The surface this binder covered consisted of a helix, the strand beside it and parts of the surrounding loops, all on the UPF0102 protein ET996_03845 from Actinomycetes.

Target sequence: MCARRWQMTHGVSDRRETGVSGEDIAAVHLARRGWLIVARNWRCRSGEIDIIARDPDGVLVVVEVKTRRGLGFGDPLESLTYAKVRRLKGLAMEWVRSQEDAVGPVRLDAIGVLLDADAAPRLRHVRNLEQP

The starting design, a 94-residue minibinder: MSEIEEYVELMSLPPEEFFEKAKEKLPSELAEELVKAYEEAKKNPNDEESALELAAAYFKNFPKLAEASKLDPDIMRHLFLYVLHLAFKEEEKQ

Modelled complex:
Amino acid sequence: MCARRWQMTHGVSDRRETGVSGEDIAAVHLARRGWLIVARNWRCRSGEIDIIARDPDGVLVVVEVKTRRGLGFGDPLESLTYAKVRRLKGLAMEWVRSQEDAVGPVRLDAIGVLLDADAAPRLRHVRNLEQP
Amino acid sequence: MSEIEEYVELMSLPPEEFFEKAKEKLPSELAEELVKAYEEAKKNPNDEESALELAAAYFKNFPKLAEASKLDPDIMRHLFLYVLHLAFKEEEKQ
């Protein structure tokens, strides 16, 4: 079902010819801040989790990444609705159930990434989607 | 053992052991790139925009290096992320 220490899926490798993904940028942002990336693109029958990581305090966090390319004014996280947060919670619980050892509580975060060919990527990290 | 399992064990090692094992398991060019990423990450801890630009360059470059060495590019991406994690932890101790 899934690996014990860290997990890999097809998502990132399917996109490597098209350049660096917003998920890559988000993962780097987290790692440079001391987060340990546990898994990327974890899949189950219900869907996919973009990033699972431990924050610097050791808390397990499921991170949804939304990417937008180009000069649009829209916030990538505008597409993140209550229904989608509930779905992400369900996926997080699926992952928790798949772990052989008991894991602590899981927090839900989102990262919006703006990719522009002419500028550095811009990133916004929203913590704890269930309790703003 | 599988290629993935071989590298999973590296991603729990402290820095000294990690780089020693990486030099044993990886082509020297790839191991050198991980060392360079580690040293660069330690130099620029507070400039988020520059750090993201550097990371983008590394992720563009690593698949090409891995492909030339017949290594799964996703493994190199995870090793790079672990190196960034290690660089942060080392800086925090100081």
């Amino acid at each position: 079902m899934c690996a014990r220490r860290w997990q890999m899926t097809h998502g990132v490798s399917d996109r490597r010819e098209t350049g660096v993904s917003g998920e890559d940028i988000a993962a780097v942002h987290l790692a440079r801040r001391g987060w340990l990336i546990v898994a990327r693109n974890w899949r189950c029958r219900s869907g996919e989790i973009d990033i699972i990581a431990r924050d610097p305090d050791g808390v397990l966090v499921v991170v949804e990444v939304k990417t937008r390319r180009g000069l649009g004014f829209g916030d990538p996280l505008e597409s993140l609705t209550y229904a989608k947060v509930r779905r992400l919670k369900g996926l997080a619980m699926e992952w928790v159930r798949s772990q052989e050892d008991a894991v602590g509580p899981v927090r839900l975060d989102a990262i919006g990434v703006l990719l522009d060919a002419d500028a550095a990527p811009r990133l916004r990290h929203v913590r704890n989607l269930e309790q703003p | 053992m599988s290629e993935i399992e071989e590298y999973v064990e590296l991603m729990s090692l402290p820095p000294e052991e990690f780089f020693e094992k990486a030099k044993e398991k990886l082509p020297s060019e790839l191991a050198e790139e991980l060392v360079k990423a580690y040293e660069e990450a330690k130099k620029n801890p507070n400039d988020e925009e520059s750090a993201l630009e550097l990371a983008a360059a590394y992720f563009k470059n690593f698949p090409k290096l891995a492909e030339a060495s017949k290594l799964d590019p996703d493994i190199m991406r995870h090793l790079f992320l672990y190196v960034l994690h290690l660089a942060f932890k080392e800086e925090e101790k100081q």

All the structures and effects on binding described here were inferred by computation, and none was observed in an experiment.

At the outset, the binder's fourth helix lay along the target's helix, meeting nonpolar I25 and V28 and positively charged R32 and R33. Its fifth helix reached across to the target's strand at L36 and I37, and its first helix met target W6. Each mutant was made from the running best and compared with it. In what follows, residues belong to the binder unless assigned to the target.

## Mutant 1: D74W

D74, in the fifth helix, only grazed target T9. Replacing it with tryptophan was predicted to weaken binding greatly, and the starting design stayed. The mutant could not be placed reliably on the target. Perhaps the large ring had no room beside the target's loop, or the lost charge mattered.

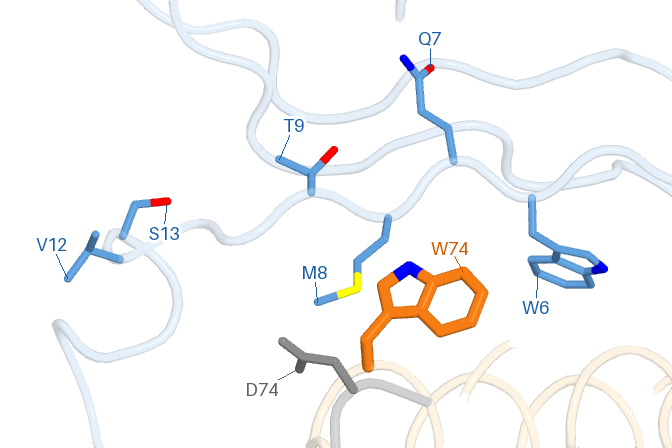
D74W is shown near target W6, M8 and T9, with the old side chain gray, the new one orange and the target's residues blue. Throughout, dashed lines are the polar contacts of just the one model drawn; the discussion ignores those that don't recur across predictions.

## Mutant 2: E48Y and R77M

E48, in the fourth helix, made a hydrogen bond to target H29 and a salt bridge to target R33, while R77, in the fifth, brushed target D24. With both charges removed, the design ranked far worse, and no dependable complex emerged. Losing the acid opposite target R33 was a plausible cause, although the two mutations were not separated.

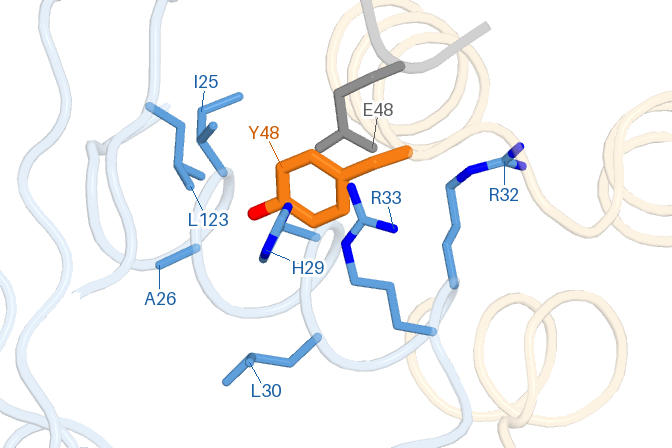
E48Y is drawn with target H29, R32 and R33.

## Mutant 3: K70G

K70 sat in a loop and had no lasting contact with the target. Glycine there was predicted to strengthen binding, and this mutant became the running best.

G70 made no lasting contact either. Elsewhere, L81 gained target A31 and E49 lost target A120. Glycine allows backbone angles that other residues resist, so the loop may have relaxed, but the contacts offered no direct explanation.

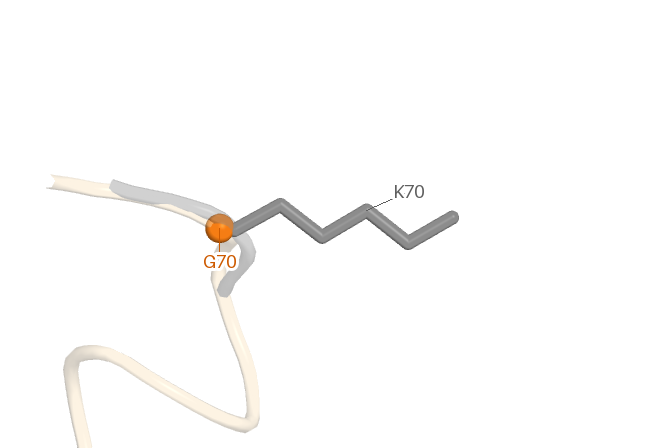
K70G is shown with no target residue close enough to draw.

## Mutant 4: R77K and E92D

In the running best, R77 lay near the like charge of target R15, and the loop residue E92 had no regular partner. These two charge-preserving mutations left predicted binding about unchanged, and they were not kept.

K77 formed a salt bridge with target D24, D92 remained unengaged, and F88 lost contact with target R33 and G34. The gain and the losses may have cancelled.

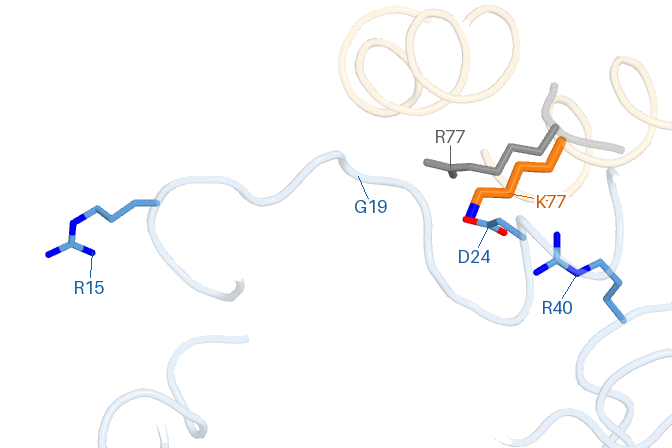
R77K appears among target R15, D24 and R40.

## Mutant 5: P45L and L81M

The loop residue P45 made a backbone hydrogen bond to target R32. L81, in the fifth helix, rested on a nonpolar patch formed by target A27, V28, A31 and I37. The mutant was predicted to bind far worse, and its position on the target was uncertain. Removing proline may have loosened the loop, or flexible methionine may have fitted the patch less well than leucine.

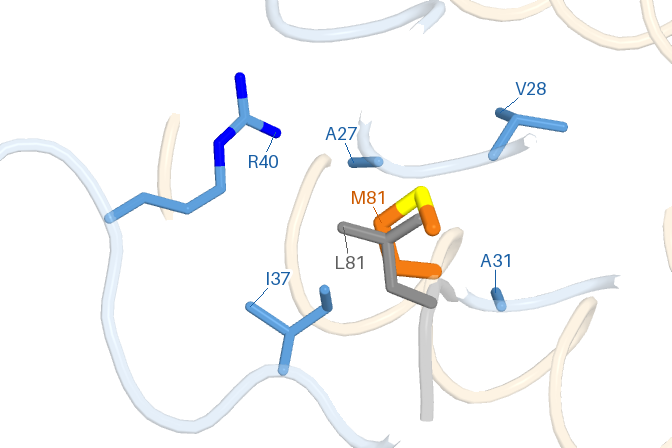
L81M is shown against target A27, V28, A31 and I37.

## Mutant 6: N46P, A55G and E92D

N46, in a loop, made slight contact with target R32. A55, in the fourth helix, lay against target V28, and E92 had no regular partner. This combination ranked better, and all three mutations joined K70G in the running best.

The binder shifted, and P46 took over the backbone hydrogen bond to target R32 from P45. G55 only skimmed target V28, L52 traded target V28 for H29, and L81 lost target A31, while E49 and E53 reached target A120. Proline may have steadied the loop, and glycine may have let the helix settle differently, but no single mutation could be credited.

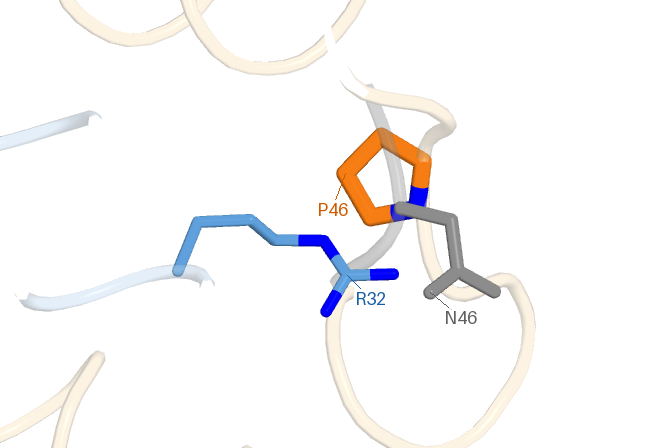
N46P is drawn beside target R32.

## Mutant 7: V8T, A56G and D92E

V8, in the first helix, leaned on target W6. A56, in the fourth, lightly touched target V20 and I25, and D92 was unengaged. Together, the mutations were predicted to weaken binding sharply.

All three positions kept much the same contacts, although D72 and D74 lost hydrogen bonds to target H10. The contacts explained little. Possible costs were a polar hydroxyl beside the target's tryptophan and a second consecutive glycine in a helix, since glycine tends to destabilize helices.

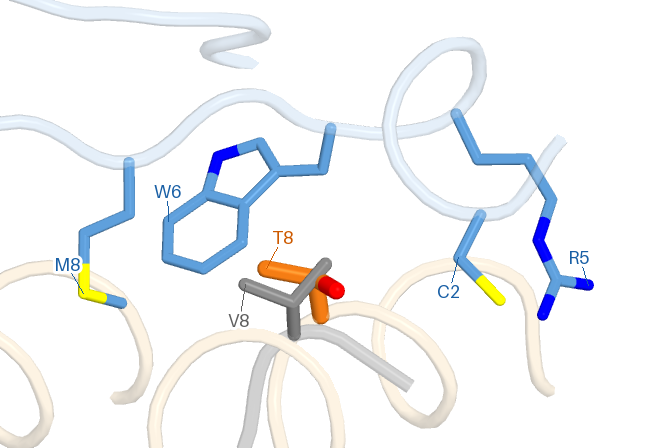
V8T is shown with target R5, W6 and M8.

## Mutant 8: V8K, L52I and E91I

V8 met target W6, and L52, in the fourth helix, fitted among target I25, H29 and P121. The loop residue E91 formed a salt bridge with target R32. The mutant ranked far worse.

In the shifted complex, K8 and I91 had no lasting contacts, and I52 retained only target P121. D92 picked up a salt bridge to target R32, but F59 lost target V20. The replacement charge pair apparently could not make up for so much lost nonpolar contact.

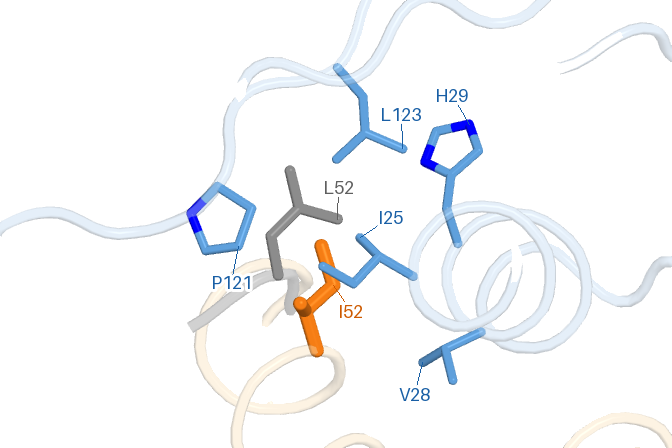
L52I appears among target I25, H29 and P121.

## Mutant 9: E53K and L84Q

E53, in the fourth helix, touched target A120, and L84, in the fifth, touched target A31. The resulting design was predicted to bind much worse.

Both contacts survived, and Q84 also reached target R32, but P46 lost its hydrogen bond to that arginine and F59 lost target V20. A polar amide probably suited the target's alanine poorly, and reversing the charge at position 53 may have added to the cost.

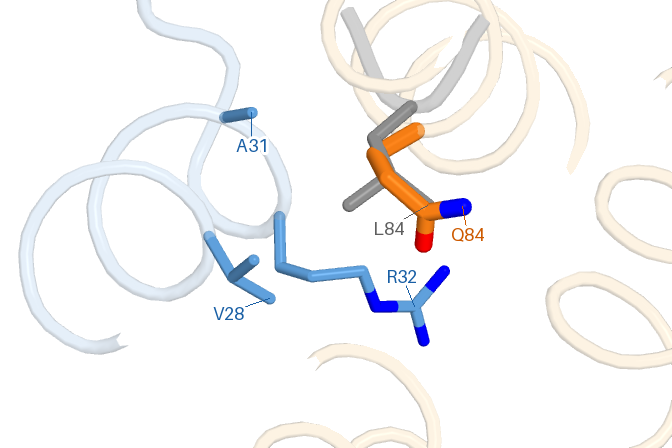
L84Q is drawn with target V28, A31 and R32.

## Mutant 10: R77K

R77, which by now just grazed target D24, was changed to lysine on its own. The mutant ranked about the same, so arginine stayed.

K77 lay against target D24 and again formed a salt bridge, while D72 and D74 lost their bonds to target H10. A new salt bridge can yield little, because both charges must give up some contact with water, and that may have applied here.

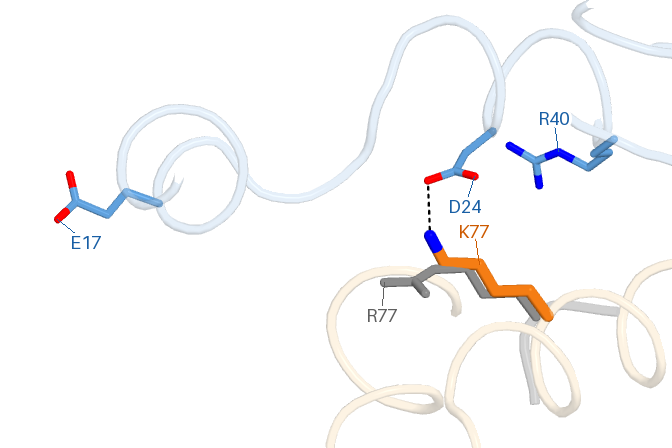
R77K is shown near target E17, D24 and R40.

## Mutant 11: E53K, F59I and H85Q

E53 touched target A120, and F59, further along the fourth helix, covered target V20, D24 and V28. H85, in the fifth helix, hydrogen-bonded to the backbone of target G34 and W35 and rested against target W35 and L36.

Changing all three was predicted to weaken binding severely, and no trustworthy arrangement was found. Removing two well-connected rings was a likely cause, though E53K could also have contributed.

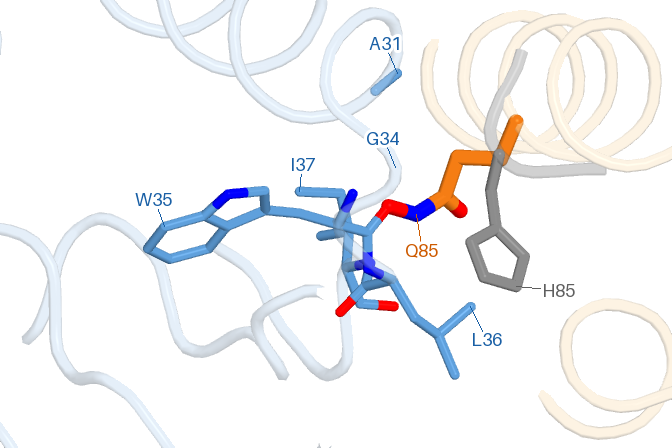
H85Q appears beside target G34, W35 and L36.

## Mutant 12: I4M and E48R

I4, in the first helix, brushed target M8 and H10, and E48 held its salt bridge to target R33. This pair of mutations ranked far worse.

M4 only skimmed target W6. R48 made a backbone hydrogen bond to target R32, but the salt bridge was gone. As with E48Y, the result suggested that an acid suited this arginine-rich spot, although neither mutation was tested alone.

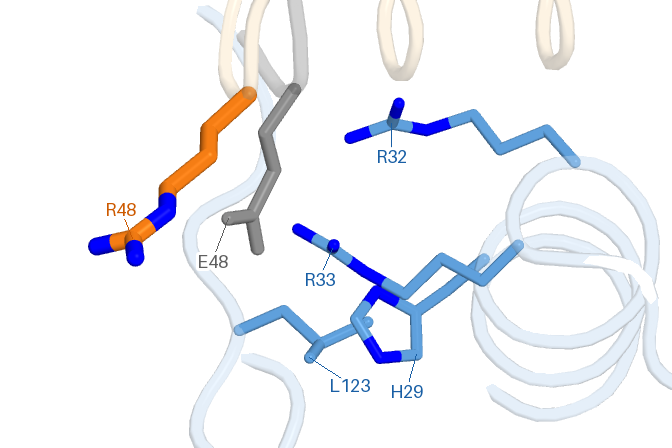
E48R is shown with target H29, R32 and R33.

## Mutant 13: H78Y and L81I

Both positions lay in the fifth helix, H78 against target W6, M8 and R40, and L81 against target A27, V28 and I37. The mutant was predicted to bind worse.

I81 kept the same partners, whereas Y78 exchanged target W6 for V12. Despite some gains elsewhere, H85 lost its bond to target G34 and F59 lost target V20. The larger ring, or isoleucine's branching near the backbone, may have nudged the helix.

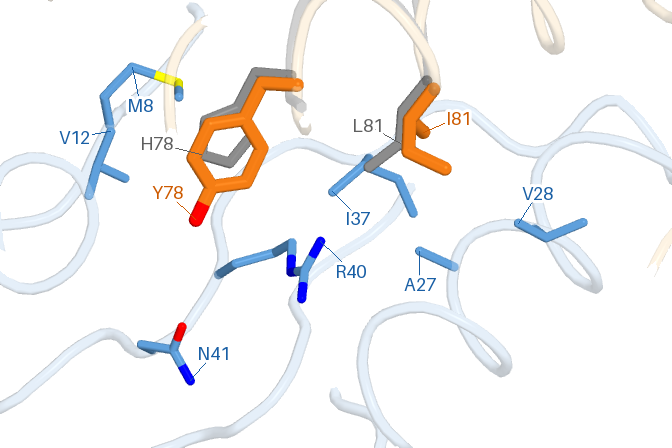
L81I and H78Y are drawn with target M8, V12, V28, I37 and R40.

## Mutant 14: A56S and L81F

A56 lightly touched target V20 and I25, and L81 occupied its nonpolar patch. With serine and phenylalanine in their places, the design ranked far worse.

S56 grazed only target V20. F81 lost target V28 and reached target R40, and R77 came close to that same positive charge. The ring may have been too bulky for the space that leucine had filled.

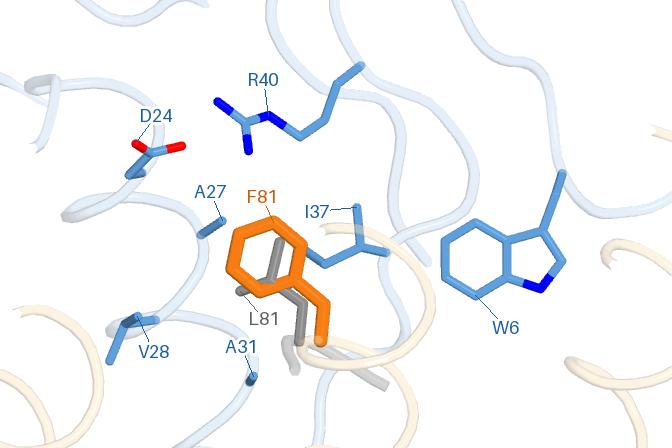
L81F is shown among target A27, V28, I37 and R40.

## Mutant 15: V8W, F59Q and H78L

V8 and H78 both met target W6, with H78 also touching target M8 and R40, while F59 covered target V20, D24 and V28. These mutations were predicted to weaken binding greatly.

The binder moved. W8 landed on target V38, L78 only brushed the target's strand, and Q59 had no lasting contact. Giving up the hold on both the target's tryptophan and its helix probably accounted for the decline.

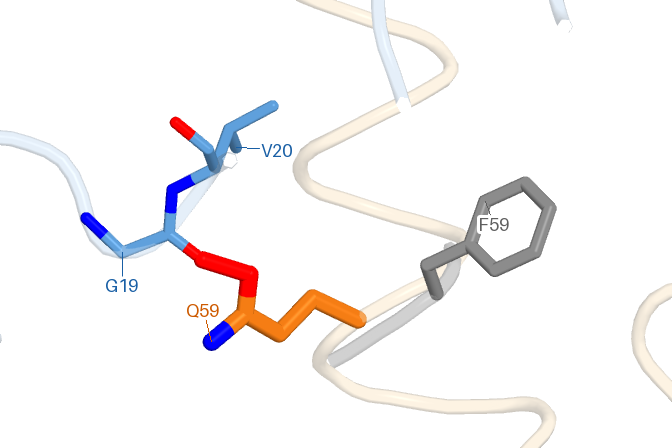
F59Q appears near target G19 and V20.

## Mutant 16: F59M and L81W

F59 and L81 approached target V28 from different helices, each within its own cluster of contacts. The mutant was predicted to bind far worse.

Both new residues kept the old partners. W81 also reached target R40, and R77 again approached that like charge. Keeping the same neighbors did not seem to guarantee the same fit: tryptophan may have crowded the patch, and methionine lacked phenylalanine's flat, rigid face.

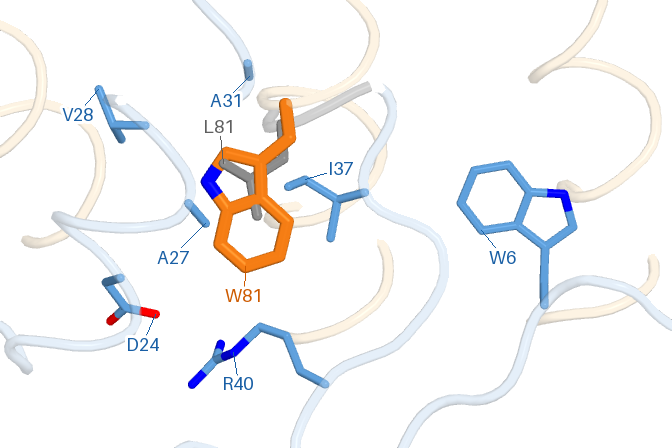
L81W is drawn with target A27, V28, I37 and R40.

## Mutant 17: I4E and P73I

I4 made only slight contact with target M8 and H10, and P73, in the fifth helix, had no regular partner. The two mutations were predicted to strengthen binding, and both entered the running best.

E4 settled against target M8, which H78 released, and I73 remained unengaged. D72 and D74 lost their bonds to target H10, so those bonds appeared dispensable. The gain could have come from the closer contact at position 4 or from removing a proline from a helix.

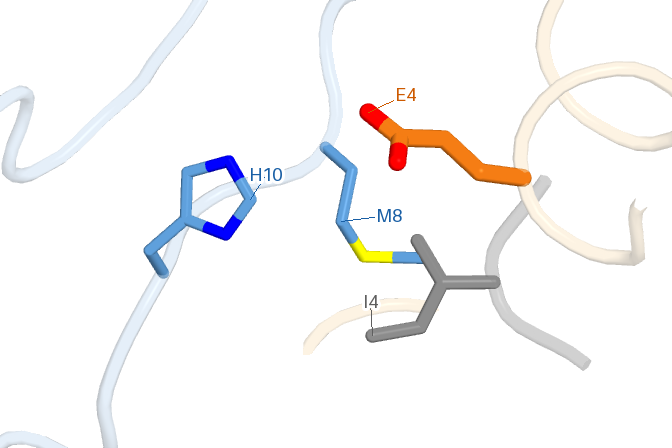
I4E is shown beside target M8 and H10.

## What the predictions favored

Mutant 17 was the best design overall. It carried I4E, N46P, A55G, K70G, P73I and E92D, ranked far better than the start, and had a confidently predicted interface.

Final sequence: MSEEEEYVELMSLPPEEFFEKAKEKLPSELAEELVKAYEEAKKNPPDEESALELGAAYFKNFPKLAEASGLDIDIMRHLFLYVLHLAFKEEDKQ

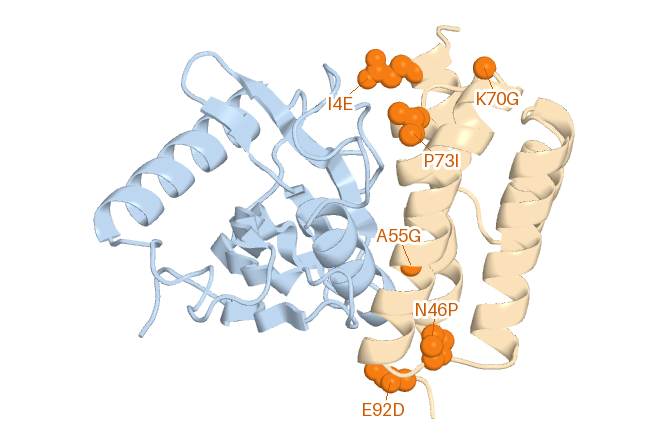
The whole final complex is shown with the target pale blue, the binder pale orange and the side chains that differ from the start as orange spheres.

The predictions favored a nonpolar center, with L52 against target I25, H29, P121 and L123, aromatic F59 over target V20, D24 and V28, L81 on target A27, V28 and I37, and L84 on target A31. Nearby, Y7, V8, M11 and H78 gathered around target W6. At the edge they favored polar partners: H85 bonded to the backbone of target G34 and W35, acidic E48 and E91 faced target R33 and R32 respectively, and the backbone of P46 also held target R32.

They argued against removing those acids, putting polar or bulky residues at position 8, replacing the rings at 59, 78 and 85, or adding tryptophan at 74. Every mutant that replaced L81 also ranked worse, and an extra salt bridge from position 77 brought no predicted benefit. Most mutations came in groups, so most of these preferences remained inferences. The mutants that ranked better kept the main contact side chains and changed loops or lightly engaged positions around them.